User: The target is a TF-B3 domain-containing protein from Capsella rubella. The site mixes greasy side chains with acidic ones, many on loops, so a binder has to cover hydrophobic surface while accommodating charges that prefer water.

Target sequence: MDAGFDIDGDMIISKTLTRTDVDKHGRMHLPKSQVLSVLTKMKDVTEESLLNGIELEVLDTINNHSYSVILKSRNISKEFVLGTGWSTLKYSLELKEGDNLKLYWDYLNYKFIILNFEYSLIPF

Starting nanobody: QLQLVESGGGLVQAGGSLRLSCTASGSTAVMGWFRQGPGKEREFVAYIIVLEGLTYYADSVKGRFTISRDNAKNTLYLQMNSLKSEDTAVYYCAALQPGSRRNPVWGKGTRVTVSS

Backbone model:
């Protein structure tokens, strides 16, 4: 019997998607305070690495499929985005304006886990 | 079609403990527990992401309830400790199959009554 590992709520990025998050420009803006919390559990993060972009894995556990996205700062204290890779992720998950996306930072395995399970099973 | 069969419900005094079981007839990607108390809407209790072993709890049960799974028996458990009268409900097992994130399967439920 395998005991589970509790999801740390401080490592969840939760965003209700806006029109600009799902438009053709291929980036999604992230809530600043939630990103800062996640960054406390990332190795080798610097102001320079955030400005250049950090490649991160995002796992869809329902389909057992991983995506690559770039986490980037446009100003270290003001604005964080998912850039490269966001369009592939949003189309694969069929995300639309008004949907809530939840990403858990699994700092033990260094990847994001998509927590978006179907609404009737797990309310998000 | 996947089937979920719950067991382990019963009558227990406040402060007591109870363990619920849910056996799945096939593969699952996510499994969880929900409950519906008298005169209340169904509410989330806990889930486990099967392959990753990650667990998540509603605030009302965190620290008192533990979700776990026996992969060999394809069985989900809910260990309920420090039970309160507010925990009285029918407890439902639910699951999502691999590749089917929009079609959860529900068990018939098992009744838990916590007496003061």
């Amino acid at each position: 019997m395998d005991a589970g590992f509790d999801i740390d709520g401080d490592m969840i990025i939760s965003k209700t998607l806006t029109r600009t998050d799902v438009d053709k420009h291929g980036r999604m803006h992230l809530p600043k305070s939630q990103v800062l919390s996640v960054l406390t559990k990332m190795k080798d993060v610097t102001e320079e690495s955030l400005l250049n972009g950090i490649e991160l894995e995002v796992l869809d556990t329902i389909n057992n499929h991983s995506y690559s996205v770039i986490l980037k700062s446009r100003n270290i204290s003001k604005e964080f985005v998912l850039g490269t890779g966001w369009s592939t992720l949003k189309y694969s998950l069929e995300l639309k304006e008004g949907d809530n996306l939840k990403l858990y930072w699994d700092y033990l395995n260094y990847k994001f886990i998509i927590l978006n399970f179907e609404y009737s099973l797990i309310p998000f | 079609q996947l089937q979920l069969v719950e067991s382990g419900g019963g009558l227990v005094q406040a402060g007591g403990s109870l363990r619920l079981s849910c056996t799945a007839s096939g593969s699952t990607a996510v499994m969880g527990w929900f409950r519906q108390g008298p005169g209340k809407e169904r509410e989330f209790v806990a889930y486990i992401i099967v392959l990753e072993g990650l667990t998540y709890y509603a605030d009302s049960v965190k620290g008192r309830f533990t979700i776990s799974r026996d992969n060999a028996k394809n069985t989900l458990y809910l260990q309920m400790n420090s039970l309160k009268s507010e925990d009285t409900a029918v407890y439902y097992c639910a699951a999502l199959q691999p590749g089917s994130r929009r079609n959860p399967v529900w068990g018939k439920g098992t009744r838990v009554t916590v007496s003061s």

How should I read the edits?

Expert: Nothing here has been made or assayed; structures and outcomes alike are computed. Each step edits the binder and is compared with the reference, the best design so far. Numbering runs sequentially along each chain, without an antibody scheme.

User: Characterise the outcome of Glu52 to Trp.

Expert: Predicted binding is greatly impaired. Glu52 rests against target Leu59, near the like charge of target Asp106. Tryptophan removes that repulsion, yet the variant cannot be placed reliably on the target, perhaps because the ring is too bulky.

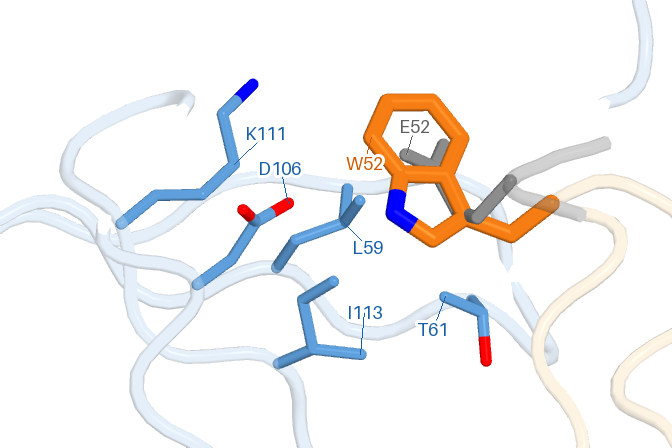
Glu52 to Trp, with the old side chain gray, the new one orange, and target residues including Leu59, Thr61 and Asp106 blue. Throughout, dashed lines are the polar contacts of just the one model drawn; the text follows the consensus of the predictions, so the two can differ.

User: Is binding preserved with Gly53 to Met?

Expert: Preserved and improved, the prediction says. The backbone hydrogen bond to target Phe5 remains, and the new side chain lies against target Asp2 and Gly4, probably helping to hold the target's N-terminal stretch. Met53 joins the reference.

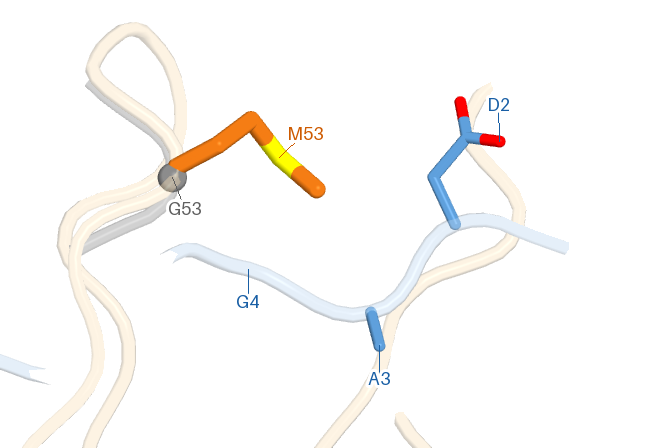
Gly53 to Met, with target Asp2, Ala3 and Gly4.

User: I only have budget for improvements. Does Leu54 to Tyr qualify?

Expert: It doesn't; predicted binding drops sharply. Tyrosine keeps leucine's contacts with target Phe5, Ile7 and Tyr104 and adds hydrogen bonds to target Asp106 and Asn109, but binder Met53 loses target Gly4. The new bonds may not repay the cost of fitting a larger, more polar group.

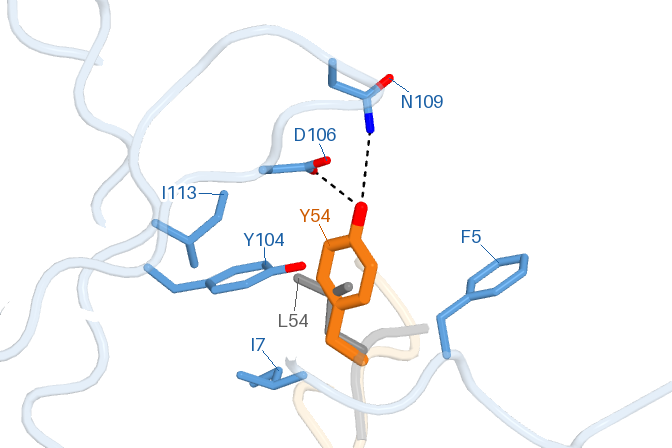
Leu54 to Tyr, with target Phe5, Ile7, Tyr104, Asp106 and Asn109.

User: How does Val30 to Ile compare with the reference?

Expert: It falls short in predicted affinity. The side chain trades target Phe117 for Ile62, and binder Arg42 and Trp106 lose target Pro123. Even one extra carbon seems to shift the fit.

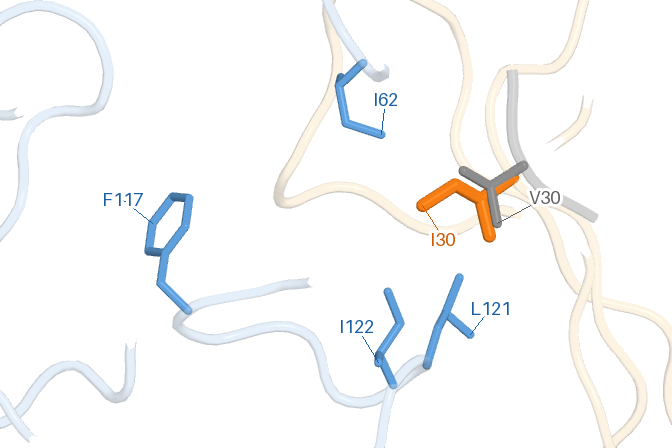
Val30 to Ile, with target Ile62 and Phe117.

User: Characterise Thr55 to Ile.

Expert: Modelled binding is impaired. Backbone pairing with target Phe5 and Ile7 survives, but threonine's additional hydrogen bonds to target Phe5 and Asp6 disappear. Isoleucine has no hydroxyl to make them, which probably explains the loss.

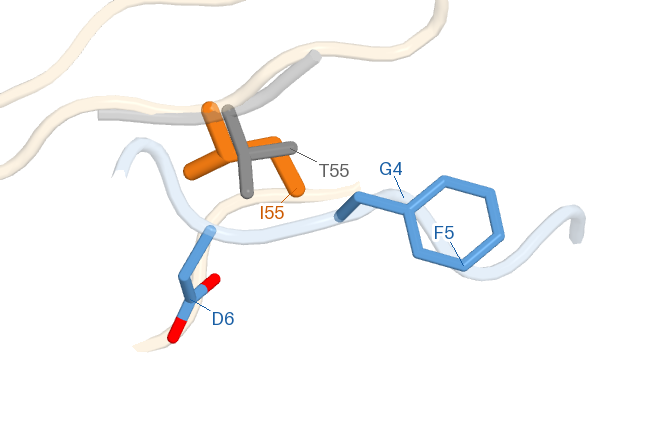
Thr55 to Ile, with target Gly4, Phe5 and Asp6.

User: Does binding survive Leu96 to Asp?

Expert: It is predicted to be severely reduced. Leucine nestles among target Ile62, Phe117, Ser120 and Leu121; aspartate exchanges these for a hydrogen bond to target Asn116. Binder Tyr47 and Ile49 also lose target Phe117. A charge appears ill suited to this oily patch.

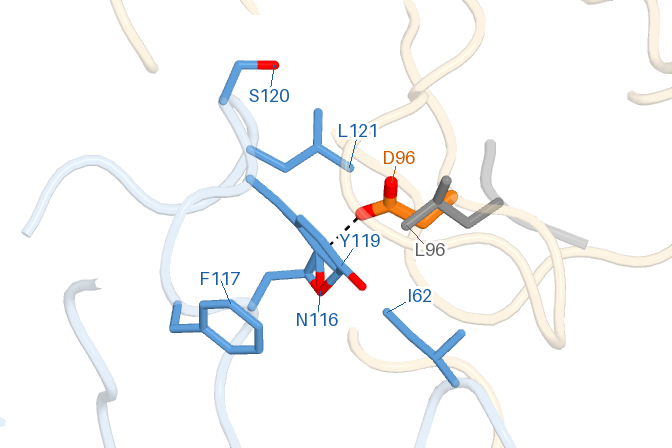
Leu96 to Asp, with target Ile62, Asn116, Phe117 and Leu121.

User: Does Leu96 to Ile qualify as an improvement?

Expert: It doesn't; computed binding goes down. Isoleucine still reaches target Ile62, Phe117 and Leu121, but not Ser120. Since the two side chains are isomers, shape seems to matter alongside hydrophobicity.

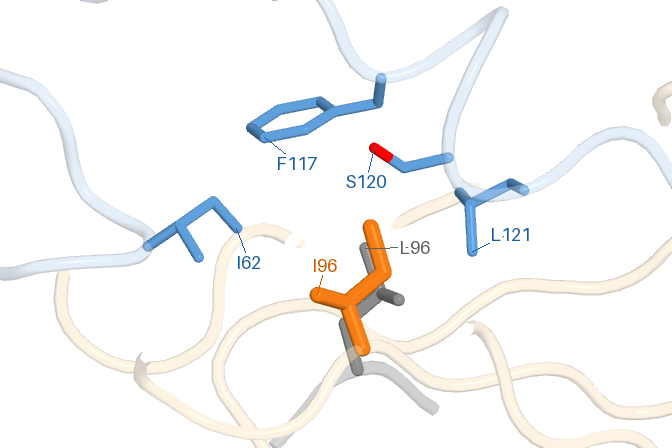
Leu96 to Ile, with target Ile62, Phe117, Ser120 and Leu121.

User: How does Arg101 to Glu compare?

Expert: Its predicted affinity falls far short of the reference. Arginine forms a salt bridge with target Asp60, touches target Ile62 and makes a backbone hydrogen bond to target Ser120. Glutamate yields no dependable bound arrangement, plausibly because acid would face acid.

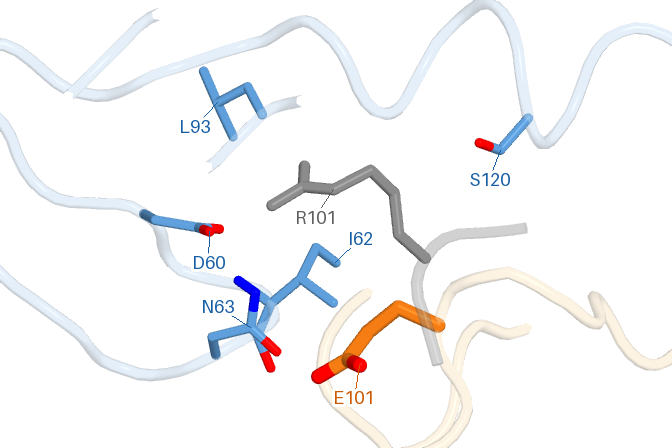
Arg101 to Glu, laid onto the earlier design's pose, with target Asp60, Ile62 and Ser120.

User: What is the outcome of Leu96 to Pro?

Expert: Impaired binding is predicted. Proline retains target Ile62 and Phe117 but gives up Ser120 and Leu121. Its compact ring probably cannot span the patch as leucine does.

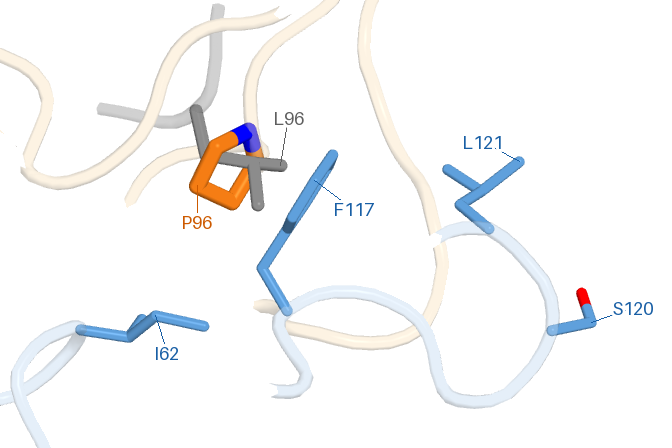
Leu96 to Pro, with target Ile62, Phe117, Ser120 and Leu121.

User: Is binding preserved with Ile49 to Leu?

Expert: No, it is expected to weaken. Isoleucine sits against target Thr61 and Phe117, whereas leucine only grazes target Thr61, Ile113 and Leu115. Moving the branch point apparently loosens the packing.

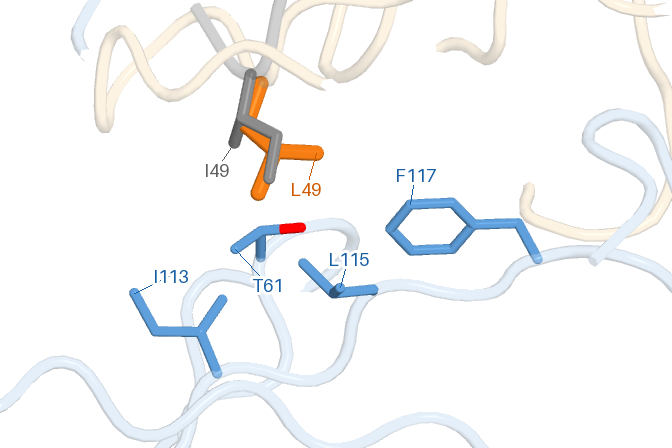
Ile49 to Leu, with target Thr61, Ile113, Leu115 and Phe117.

User: Does Ala95 to Leu earn a place in my budget?

Expert: It doesn't; predicted binding falls steeply. Alanine just brushes target Leu121, and leucine finds no lasting contact. Binder Leu96 loses target Ser120, and binder Arg42 loses target Pro123. These small changes don't explain so large a drop.

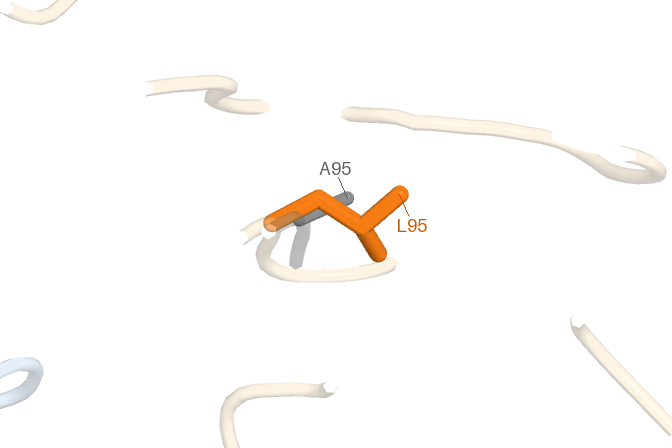
Ala95 to Leu, with no target residue close enough to draw.

User: How does Gly99 to Met measure up?

Expert: It trails the reference in modelled affinity. It keeps the backbone hydrogen bond with target Ile62 and adds contact with target Asn63, so the contacts don't account for the decline.

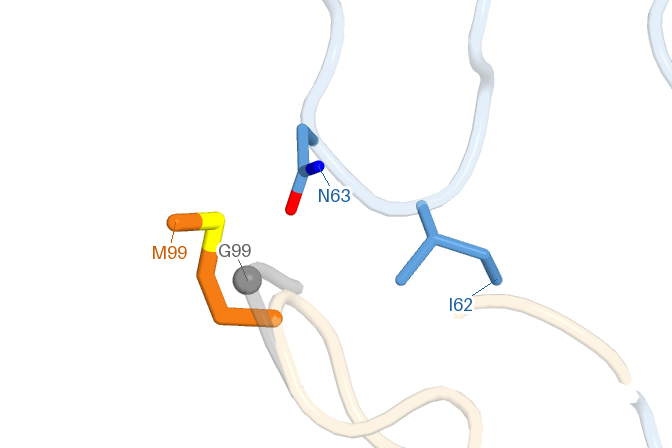
Gly99 to Met, with target Ile62 and Asn63.

User: Characterise Arg101 to Tyr.

Expert: Predicted binding is improved. A hydrogen bond replaces the salt bridge to target Asp60, the links to target Ile62 and Ser120 remain, and the ring also meets target Leu93 and Phe117. Tyrosine seems to satisfy the acid while covering more hydrophobic surface. Tyr101 is carried forward with Met53.

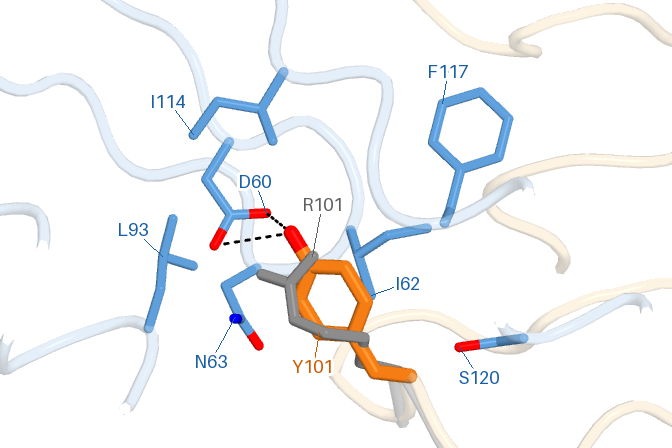
Arg101 to Tyr, with target Asp60, Ile62, Leu93 and Phe117.

User: Is binding preserved with Tyr47 to Ser?

Expert: No, the prediction is a large reduction. Tyrosine lies against target Ile7, Phe117 and Glu118 and hydrogen bonds to that glutamate. With serine, how the binder sits becomes uncertain. A hydroxyl presumably isn't enough without the ring's reach and surface.

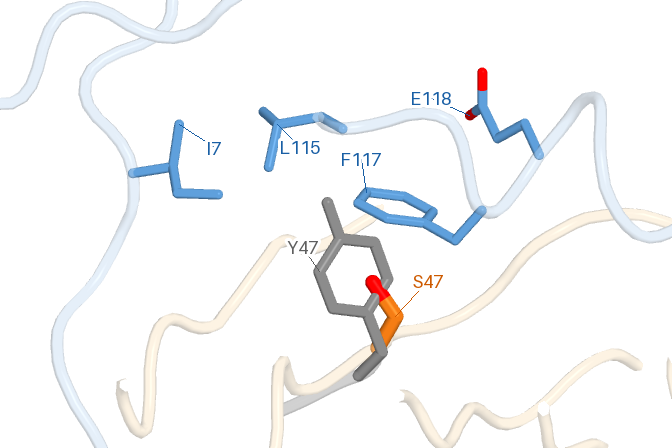
Tyr47 to Ser, with target Ile7, Phe117 and Glu118.

User: Does Ala94 to Val qualify as an improvement?

Expert: It qualifies; predicted binding goes up. Alanine hardly reaches target Leu121, while valine settles against it, probably filling a small hydrophobic gap. Val94 joins the reference.

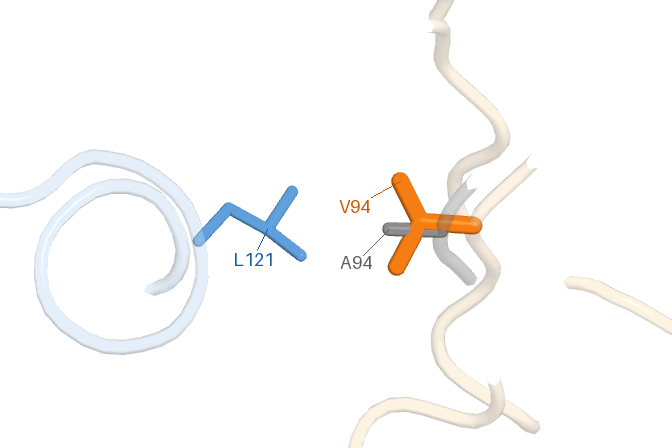
Ala94 to Val, with target Leu121.

User: How does Ile49 to Leu compare with this updated reference?

Expert: It falls far short in computed affinity. Packing against target Thr61 and Phe117 again gives way to glancing contacts. Binder Tyr101 also loses its hydrogen bond to target Asp60, and binder Tyr47 loses target Ile7, which may explain the heavier penalty.

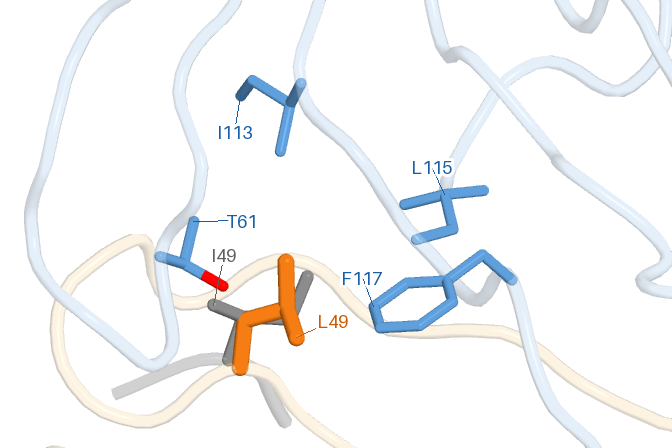
Ile49 to Leu, with target Thr61, Ile113, Leu115 and Phe117.

User: Characterise Arg102 to His.

Expert: Predicted binding is essentially unchanged. Both residues merely skim target Ser120, so there seems little to gain or lose. The reference keeps Arg102.

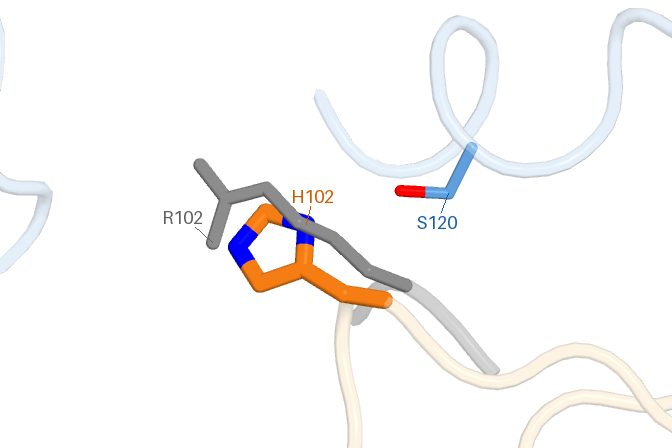
Arg102 to His, with target Ser120.

User: Is binding preserved with Gly99 to Ala?

Expert: No, modelled binding is much reduced. The backbone bond to target Ile62 persists, but binder Glu52 loses a hydrogen bond to target Thr61, and binder Phe34 loses target Ile122. As methionine also fares poorly, this loop may need glycine's backbone freedom.

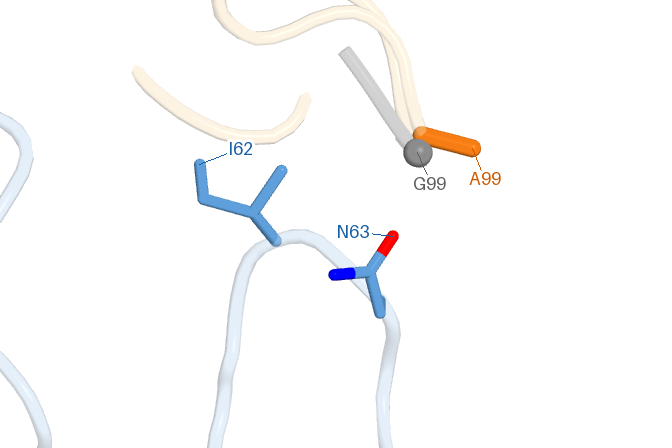
Gly99 to Ala, with target Ile62 and Asn63.

User: Does Ile49 to Thr make the budget?

Expert: It doesn't; expected binding drops a long way. Threonine loses target Phe117 and scarcely meets target Thr61, while binder Tyr47 loses its hydrogen bond to target Glu118. Threonine branches like isoleucine but is probably too short and polar.

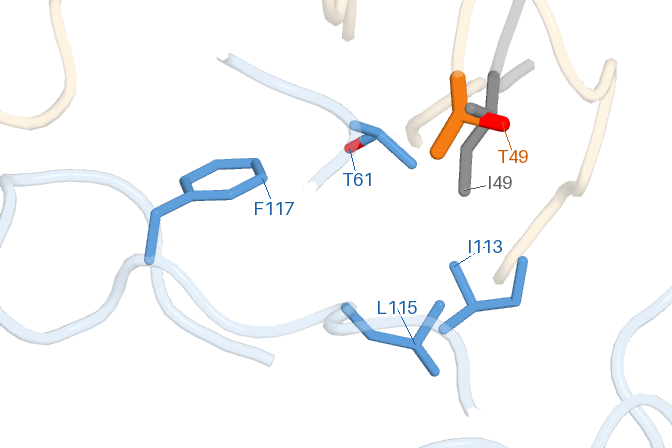
Ile49 to Thr, with target Thr61 and Phe117.

User: Which design comes out best?

Expert: The one combining Gly53 to Met, Ala94 to Val and Arg101 to Tyr. It is predicted to bind far better than the start, with a confidently modelled interface.

Final sequence: QLQLVESGGGLVQAGGSLRLSCTASGSTAVMGWFRQGPGKEREFVAYIIVLEMLTYYADSVKGRFTISRDNAKNTLYLQMNSLKSEDTAVYYCVALQPGSYRNPVWGKGTRVTVSS

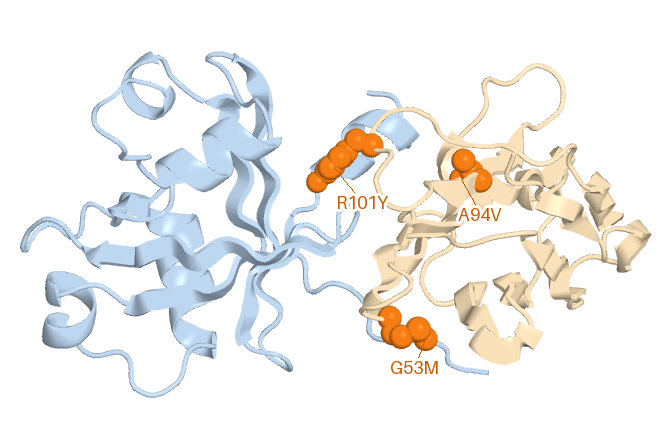
The final complex, with the target pale blue, the binder pale orange and the side chains that differ from the start as orange spheres.

User: What does this target want from a binder?

Expert: The predictions favor closely fitted hydrophobic cover for target Ile62, Phe117 and Leu121, supplied by binder Val30, Ile49, Val94 and Leu96. Where acids border that surface, they favor tyrosine: binder Tyr47 and Tyr101 both touch target Phe117 while hydrogen bonding to target Glu118 and Asp60, respectively. Along the target's N-terminal stretch, they favor backbone pairing, supported by the binder's nonpolar Met53 and Leu54 and its Thr55 hydroxyl.

On the binder, the predictions argue against acids at 96 or 101, much bulkier residues at 52, 54 or 95, shrinking Tyr47 and replacing Gly99. Even conservative swaps at 30, 49 and 96 lower predicted binding, so those positions call for a matching shape as well as a greasy side chain.